Designing a small binder for a fungal thioesterase domain

An exposed beta strand beside a partly greasy helix sets a binder two chemical tasks. The strand's backbone needs hydrogen-bond partners in the right register, while the helix needs nonpolar side chains that fit against it without stranding the charged groups nearby. That is the problem posed by this site on a fungal thioesterase domain-containing protein.

The target sequence is: MPRLVFLVQNRLGSVHGGLLATVVDMGGSLALASKGLFATGVSTDINISYISGAKQNEIISVDARCDKLGKTLAFTSVEMTCNGKLVALGRHNKFVAQAYSHPENEIGKK

The starting design, a 64-residue minibinder, is: SNLIITVKWGKQTVVLEFEEDPDGGVIMKVRRLGDDRILIERKVPLDPESISEAAISAIRELSQ

The two are predicted to dock like this:
Amino acid sequence: MPRLVFLVQNRLGSVHGGLLATVVDMGGSLALASKGLFATGVSTDINISYISGAKQNEIISVDARCDKLGKTLAFTSVEMTCNGKLVALGRHNKFVAQAYSHPENEIGKK
Amino acid sequence: SNLIITVKWGKQTVVLEFEEDPDGGVIMKVRRLGDDRILIERKVPLDPESISEAAISAIRELSQ
């Protein structure tokens, strides 16, 4: 159950929905990259629940996990917190069937 | 906006900064934590998928 935690800070403005969507997309993709899948197929689902905002310069901790890595589909979850409070929850699912043979990927890890 | 993403990847910590490009899109500048040298600089379209691909590609490049 690989888990990746990273930090996000917007120094020039508030943390808005477009930024949160980018973080969910990146979080899911990084969770799969941590398993060696750097190049994957298309996203099948990106869902974001916006819980609260974060202000300029606040540091958001992003916890991304690969919940399941199947032969055809991968399922990832992204949790964003700021100062111990929930900011957003995301889900990012992707096609991975062709990714196991992609030359940029490490050897498949199932 | 200056968007800053800090990722611990293996034994290194990578810092990705995204600045709006006046000509459209964003400019991604990548360095290691504690080091001011820009190791990768790349123009990237302003959409979540393109930004995600660029970040992952940079992290892979620096991890080799």
């Amino acid at each position: 159950m690989p888990r990746l935690v990273f930090l996000v800070q917007n120094r020039l403005g508030s943390v808005h929905g477009g930024l949160l969507a980018t973080v969910v997309d990146m979080g899911g993709s990084l969770a799969l990259a941590s398993k060696g899948l750097f190049a994957t197929g298309v996203s099948t689902d990106i869902n974001i629940s916006y819980i609260s905002g974060a202000k300029q310069n606040e540091i958001i901790s992003v916890d991304a996990r690969c919940d399941k890595l199947g032969k055809t589909l991968a399922f990832t979850s992204v949790e964003m917190t700021c100062n111990g409070k929930l900011v957003a929850l995301g889900r990012h699912n992707k096609f991975v069937a062709q990714a196991y043979s992609h030359p940029e990927n490490e050897i498949g890890k199932k | 906006s200056n968007l800053i993403i800090t990722v611990k990847w293996g034994k290194q910590t990578v810092v990705l900064e995204f600045e709006e490009d006046p000509d459209g899109g964003v400019i991604m500048k990548v360095r290691r934590l504690g080091d001011d040298r820009i190791l990768i600089e790349r123009k990237v379209p302003l959409d979540p998928e393109s930004i995600s691909e660029a970040a992952i590609s940079a992290i892979r490049e620096l991890s080799q």

All structures here are models, and each verdict on whether binding improves, worsens or holds steady comes from computation, not measurement.

At the start, the binder's first strand runs alongside a target strand, with Asn2, Ile4 and Thr6 making backbone hydrogen bonds to the target's Arg11, Gln9 and Leu7, respectively. The binder's helix lies against the target helix bearing Thr22, Asp25, Met26 and Leu30. Each variant is built on the current lead and compared with it, beginning with this design.

The first replacement, I4T, is predicted to be neutral. Ile4, in the binder's first strand, pairs with the backbone of the target's Gln9 and rests against its Arg11. The smaller, more polar threonine keeps the hydrogen bonding but gives up the packing, which suggests that the backbone matters more here than the side chain. Ile4 stays.

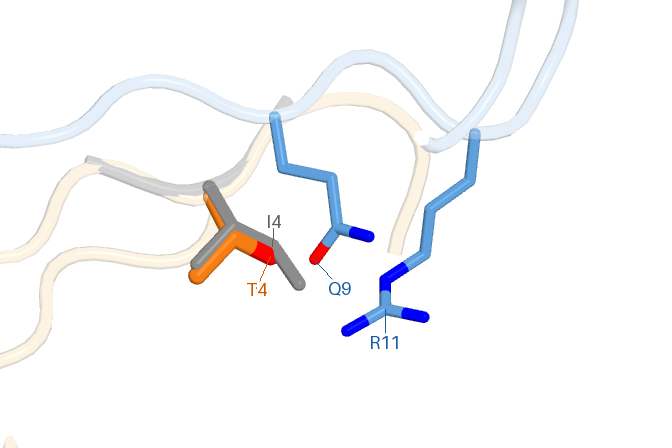
I4T near the target's Gln9 and Arg11, with the old side chain in gray, the new one in orange and target residues in blue. Dashes in these pictures mark polar contacts in a single prediction; the text counts only contacts that most of the models share.

One position earlier, L3F is predicted to strengthen binding. Leucine and phenylalanine both lean on the target's Leu19, and the broader ring may cover that nonpolar side chain better. The binder's Trp9 and Ile59 also pick up the target's Leu30, but they do so in the neutral I4T variant too, making that a weak explanation. This variant becomes the current lead.

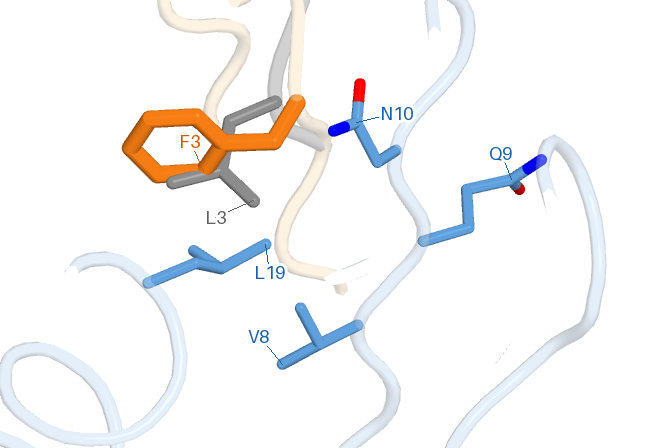
L3F with the target's Val8, Gln9, Asn10 and Leu19.

At the binder's N-terminus, S1D is expected to make little difference. Ser1 only grazes the target's Leu12, whereas aspartate hydrogen-bonds to the target's Asn10 and His16. Bonds at an exposed chain end compete with water, which may be why they earn nothing. Serine is retained.

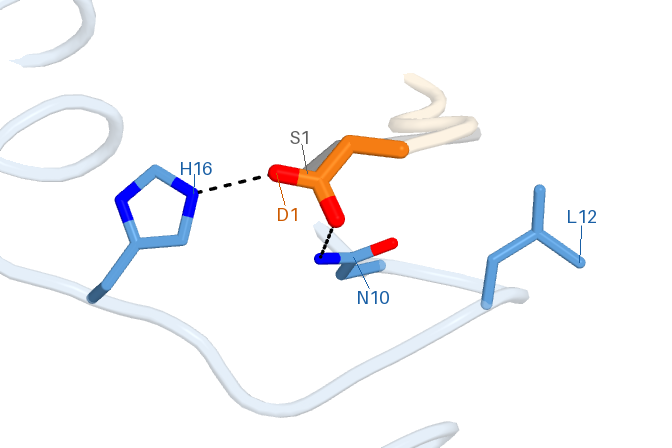
S1D with the target's Asn10, Leu12 and His16.

Q64L, at the opposite end of the chain, is computed to be neutral. Neither glutamine nor leucine keeps in contact with the target, so the added hydrophobicity appears to have no partner. The current lead is unchanged.

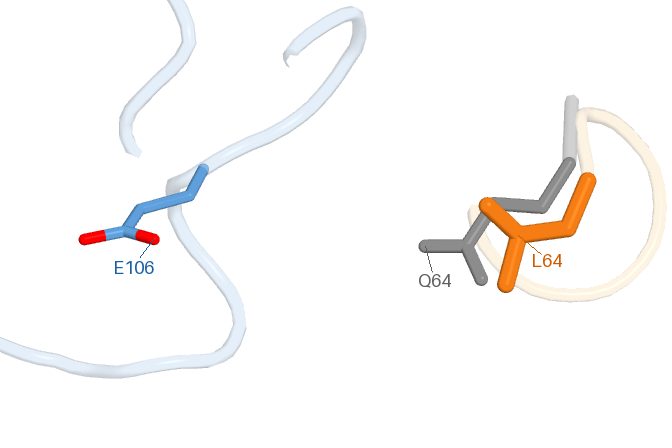
Q64L with the target's Glu106.

With E19Q, predicted binding stays about the same. This replacement removes a negative charge from the binder's second strand, but neither side chain engages the target consistently. Glu19 remains.

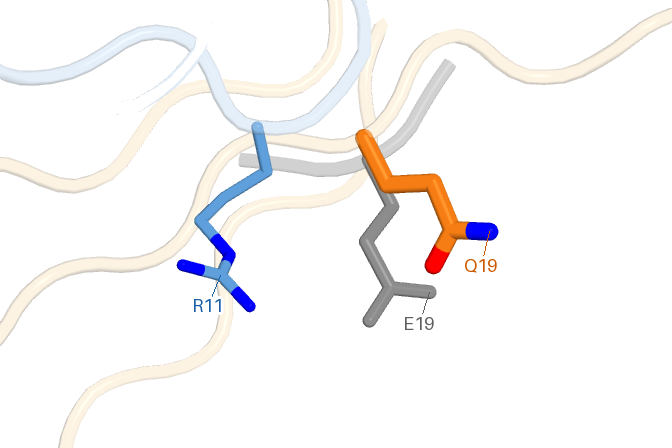
E19Q with the target's Arg11.

The pair V7M and I51W is expected neither to help nor to hurt. In the binder's strand, Val7 touches the target's Phe6, and methionine extends that reach to Leu4 and Leu30. In the binder's helix, tryptophan keeps isoleucine's contact with the target's Thr22 and adds Met26. Meanwhile, the binder's Phe3 gains contacts along the target strand, but its Trp9 loses the target's Leu30 and Phe38. The extra bulk may simply trade some packing for other packing, and neither replacement is kept.

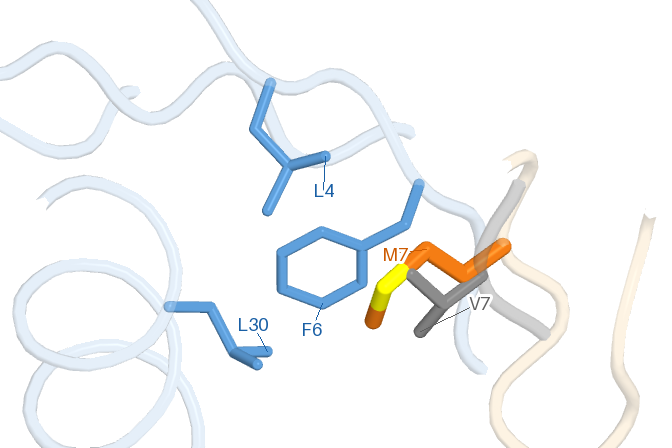
V7M with the target's Leu4, Phe6 and Leu30.

K8R is predicted to leave binding where it is. Lys8, in the binder's first strand, just brushes the target's Leu4, as does arginine. One long, positively charged side chain seems to do as little here as the other, and the variant is set aside.

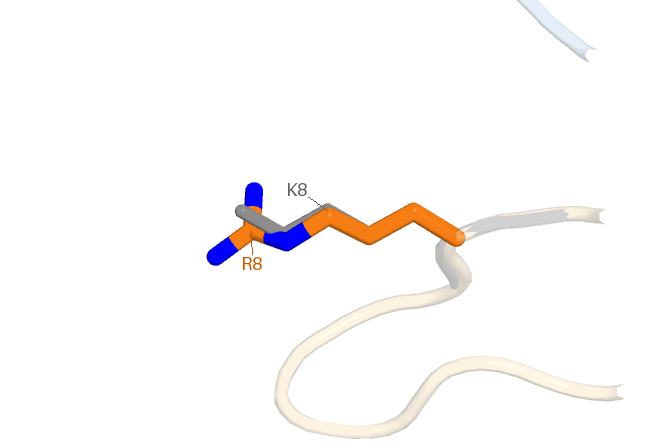
K8R, with no target residue close enough to be drawn.

Shortening a helix side chain with I51V is computed to be neutral. Valine sits against the target's Thr22 just as isoleucine does, so the extra carbon looks dispensable. The current lead keeps Ile51.

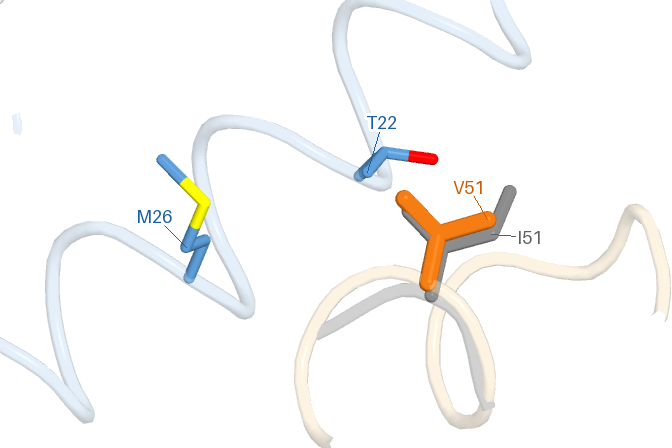
I51V with the target's Thr22 and Met26.

Combining I5V with I51L gives no predicted change in binding. The binder's Ile5 touches the target's Phe6, Val8 and Met26, and valine holds all but Val8. Leucine at 51 still meets the target's Thr22. Among other shifts, the binder's Phe18 reaches the target's Met26 while its Ile59 loses Leu30. Gains and losses may offset each other, and the pair is not adopted.

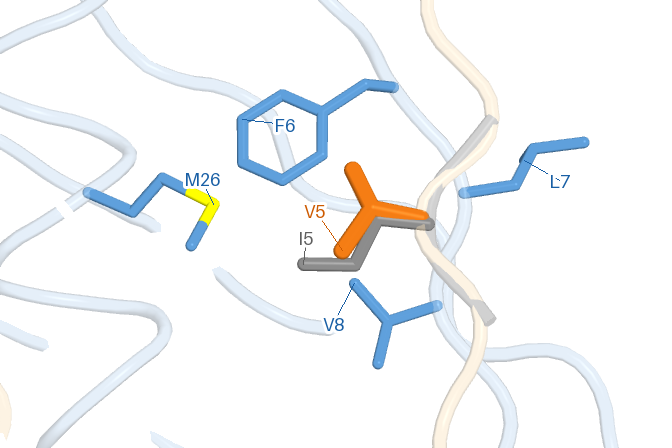
I5V with the target's Phe6, Leu7, Val8 and Met26.

K8P is predicted to be beneficial. Where lysine only skims the target's Leu4, proline settles against its Phe6. The binder's Val7 also gains the target's Leu30, and its Ser1 forms a hydrogen bond to the target's Asn10. Proline often disrupts strands because it lacks a backbone NH, but this position lies beyond the stretch paired with the target. Its compact ring plausibly steadies the backbone and offers the aromatic Phe6 a surface that lysine and arginine do not. Pro8 joins Phe3 in the current lead.

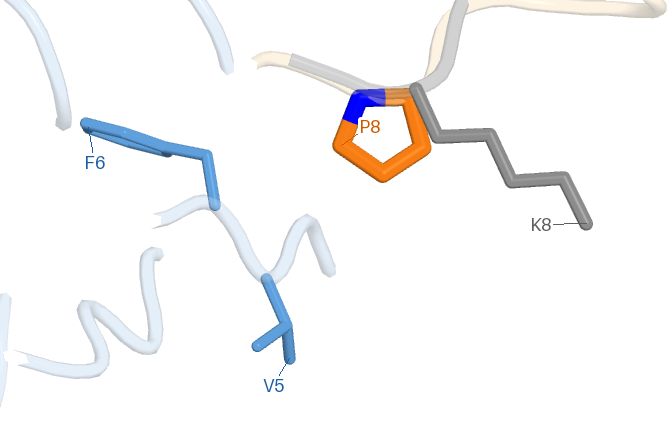
K8P with the target's Val5 and Phe6.

In the binder's helix, P48A is expected to have little effect. Pro48 touches the target's Ala21 and Thr22, while alanine keeps only Thr22, and the bond from the binder's Ser1 to the target's Asn10 disappears. Neither lost contact seems to carry much weight. Proline stays.

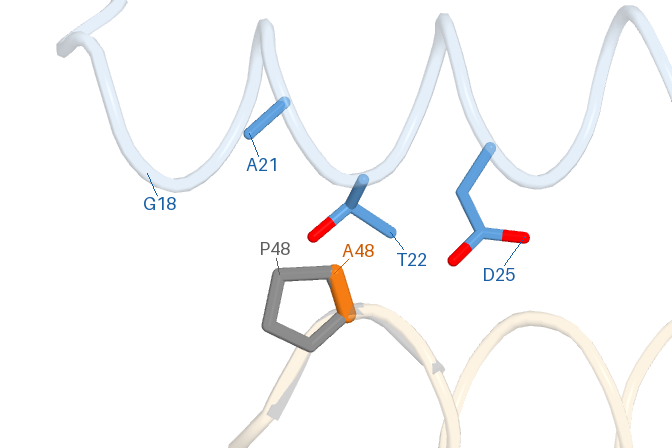
P48A with the target's Gly18, Ala21, Thr22 and Asp25.

Farther along that helix, R60K is computed to be neutral. Arg60 lies against the target's Phe38 and Glu104 and, in the current lead, forms a salt bridge with Glu104. Lysine preserves the packing without the bridge, suggesting that this particular ion pair adds little. Arginine is kept.

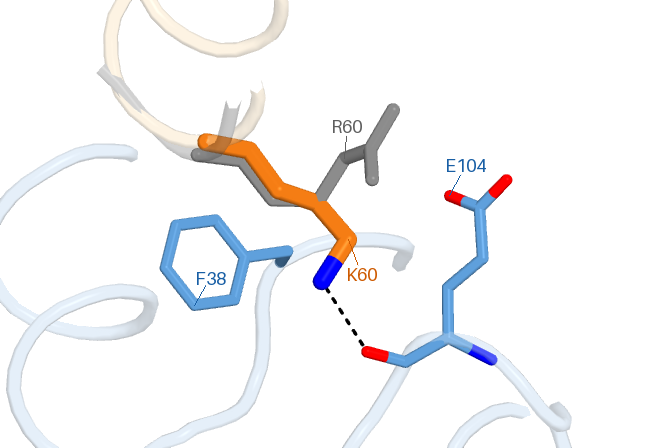
R60K with the target's Phe38 and Glu104.

Together, I5V and I56V are computed to be favorable. Each removes one carbon from a binder side chain without changing its partners: Val5 still meets the target's Phe6, Val8 and Met26, and Val56, in the helix, still meets Ser29, Leu30 and Phe38. The binder's Phe18 gains the target's Met26, and its Ser1 loses the bond to Asn10. Smaller side chains may let the surfaces sit more snugly, although the Phe18 contact also appears in the earlier, neutral variant containing I5V. Neither replacement is tested alone, so the credit belongs to the pair, and both enter the current lead.

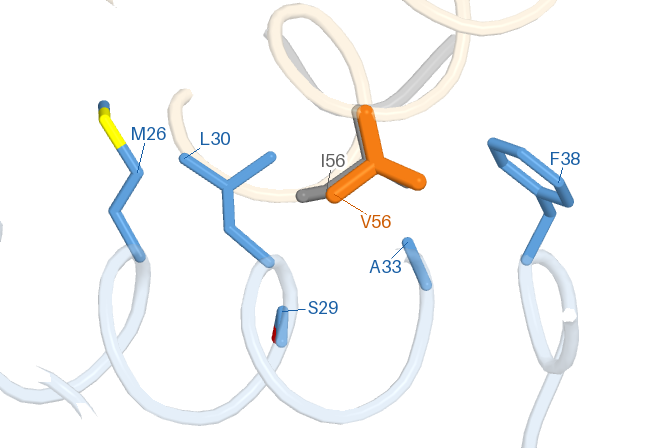
I56V with the target's Met26, Ser29, Leu30, Ala33 and Phe38.

I59V with R60K is predicted to be neutral. Trimming the binder's Ile59 leaves it only a glancing contact with the target's Leu30. Lysine at 60 retains what arginine has in the current lead, packing on the target's Phe38 and Glu104 and a hydrogen bond to the Glu104 backbone, and it adds a salt bridge to Glu106. The new bridge may offset the looser packing, or both may be minor. Neither replacement is carried forward.

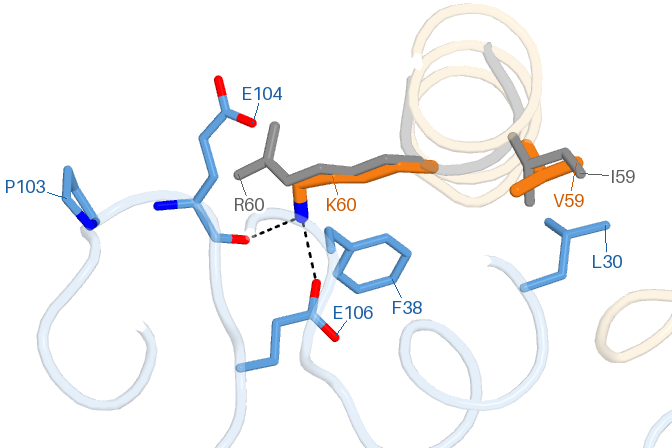
I59V and R60K with the target's Leu30, Phe38, Pro103, Glu104 and Glu106.

V56M is predicted to weaken binding. Methionine keeps valine's contacts with the target's Ser29, Leu30 and Phe38 and even adds Ala33, so lost contacts cannot explain the result. A long, flexible side chain may crowd a spot that accommodates the more compact valine and isoleucine, or cost more to hold still. Val56 remains.

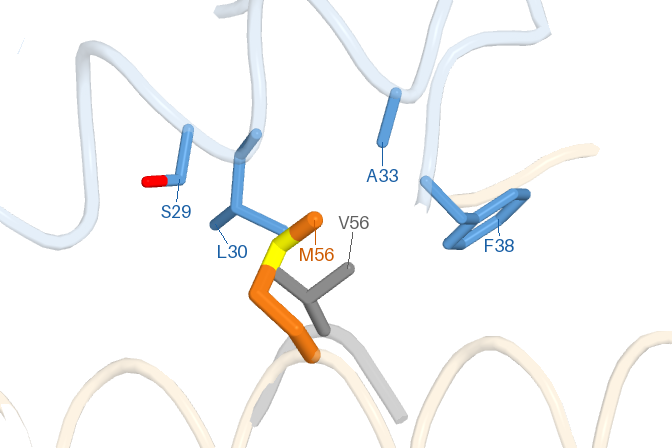
V56M with the target's Ser29, Leu30, Ala33 and Phe38.

For I51M, the computed effect is neutral. Methionine takes over isoleucine's contact with the target's Thr22, and the binder's Phe3 gains the target's Val8, Gln9 and Asn10 without evident benefit. Position 51 again appears tolerant, and isoleucine stays.

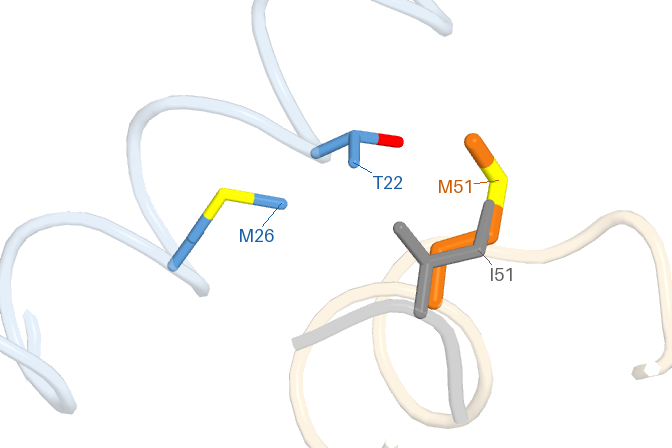
I51M with the target's Thr22 and Met26.

The best design overall carries L3F, I5V, K8P and I56V. It is predicted to bind far better than the starting design, and its interface is modelled with confidence.

Its sequence is: SNFIVTVPWGKQTVVLEFEEDPDGGVIMKVRRLGDDRILIERKVPLDPESISEAAVSAIRELSQ

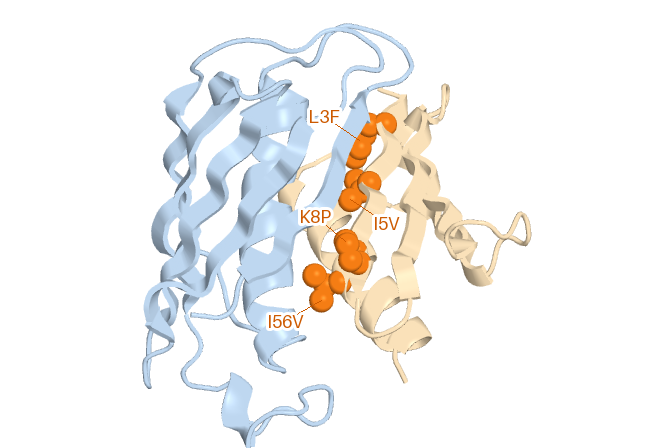
The whole final complex, with the target in pale blue, the binder in pale orange and the side chains that differ from the start as orange spheres.

For this target, the predictions favor a binder strand that pairs through positions 2, 4 and 6, with nonpolar side chains between and just beyond them. That means phenylalanine at 3 against the target's Leu19 and proline at 8 against its Phe6. Valines at 5 and 56 are favored as a pair, the first facing the target's Phe6, Val8 and Met26 and the second its Ser29, Leu30 and Phe38. The binder's Trp9, against the target's Leu4, Ala33, Ser34 and Phe38, and its Ser52, hydrogen-bonded to Asp25, also carry the modelled interface, though neither is ever replaced.

Position 51 accepts a range of hydrophobic side chains, and position 60 takes arginine or lysine beside the target's Phe38 and Glu104. The predictions give no reward for the replacements tried at the chain ends or for added bulk at 7 and 51, and they argue against methionine at 56. On this surface, how well a side chain fits appears to matter more than how many residues it touches.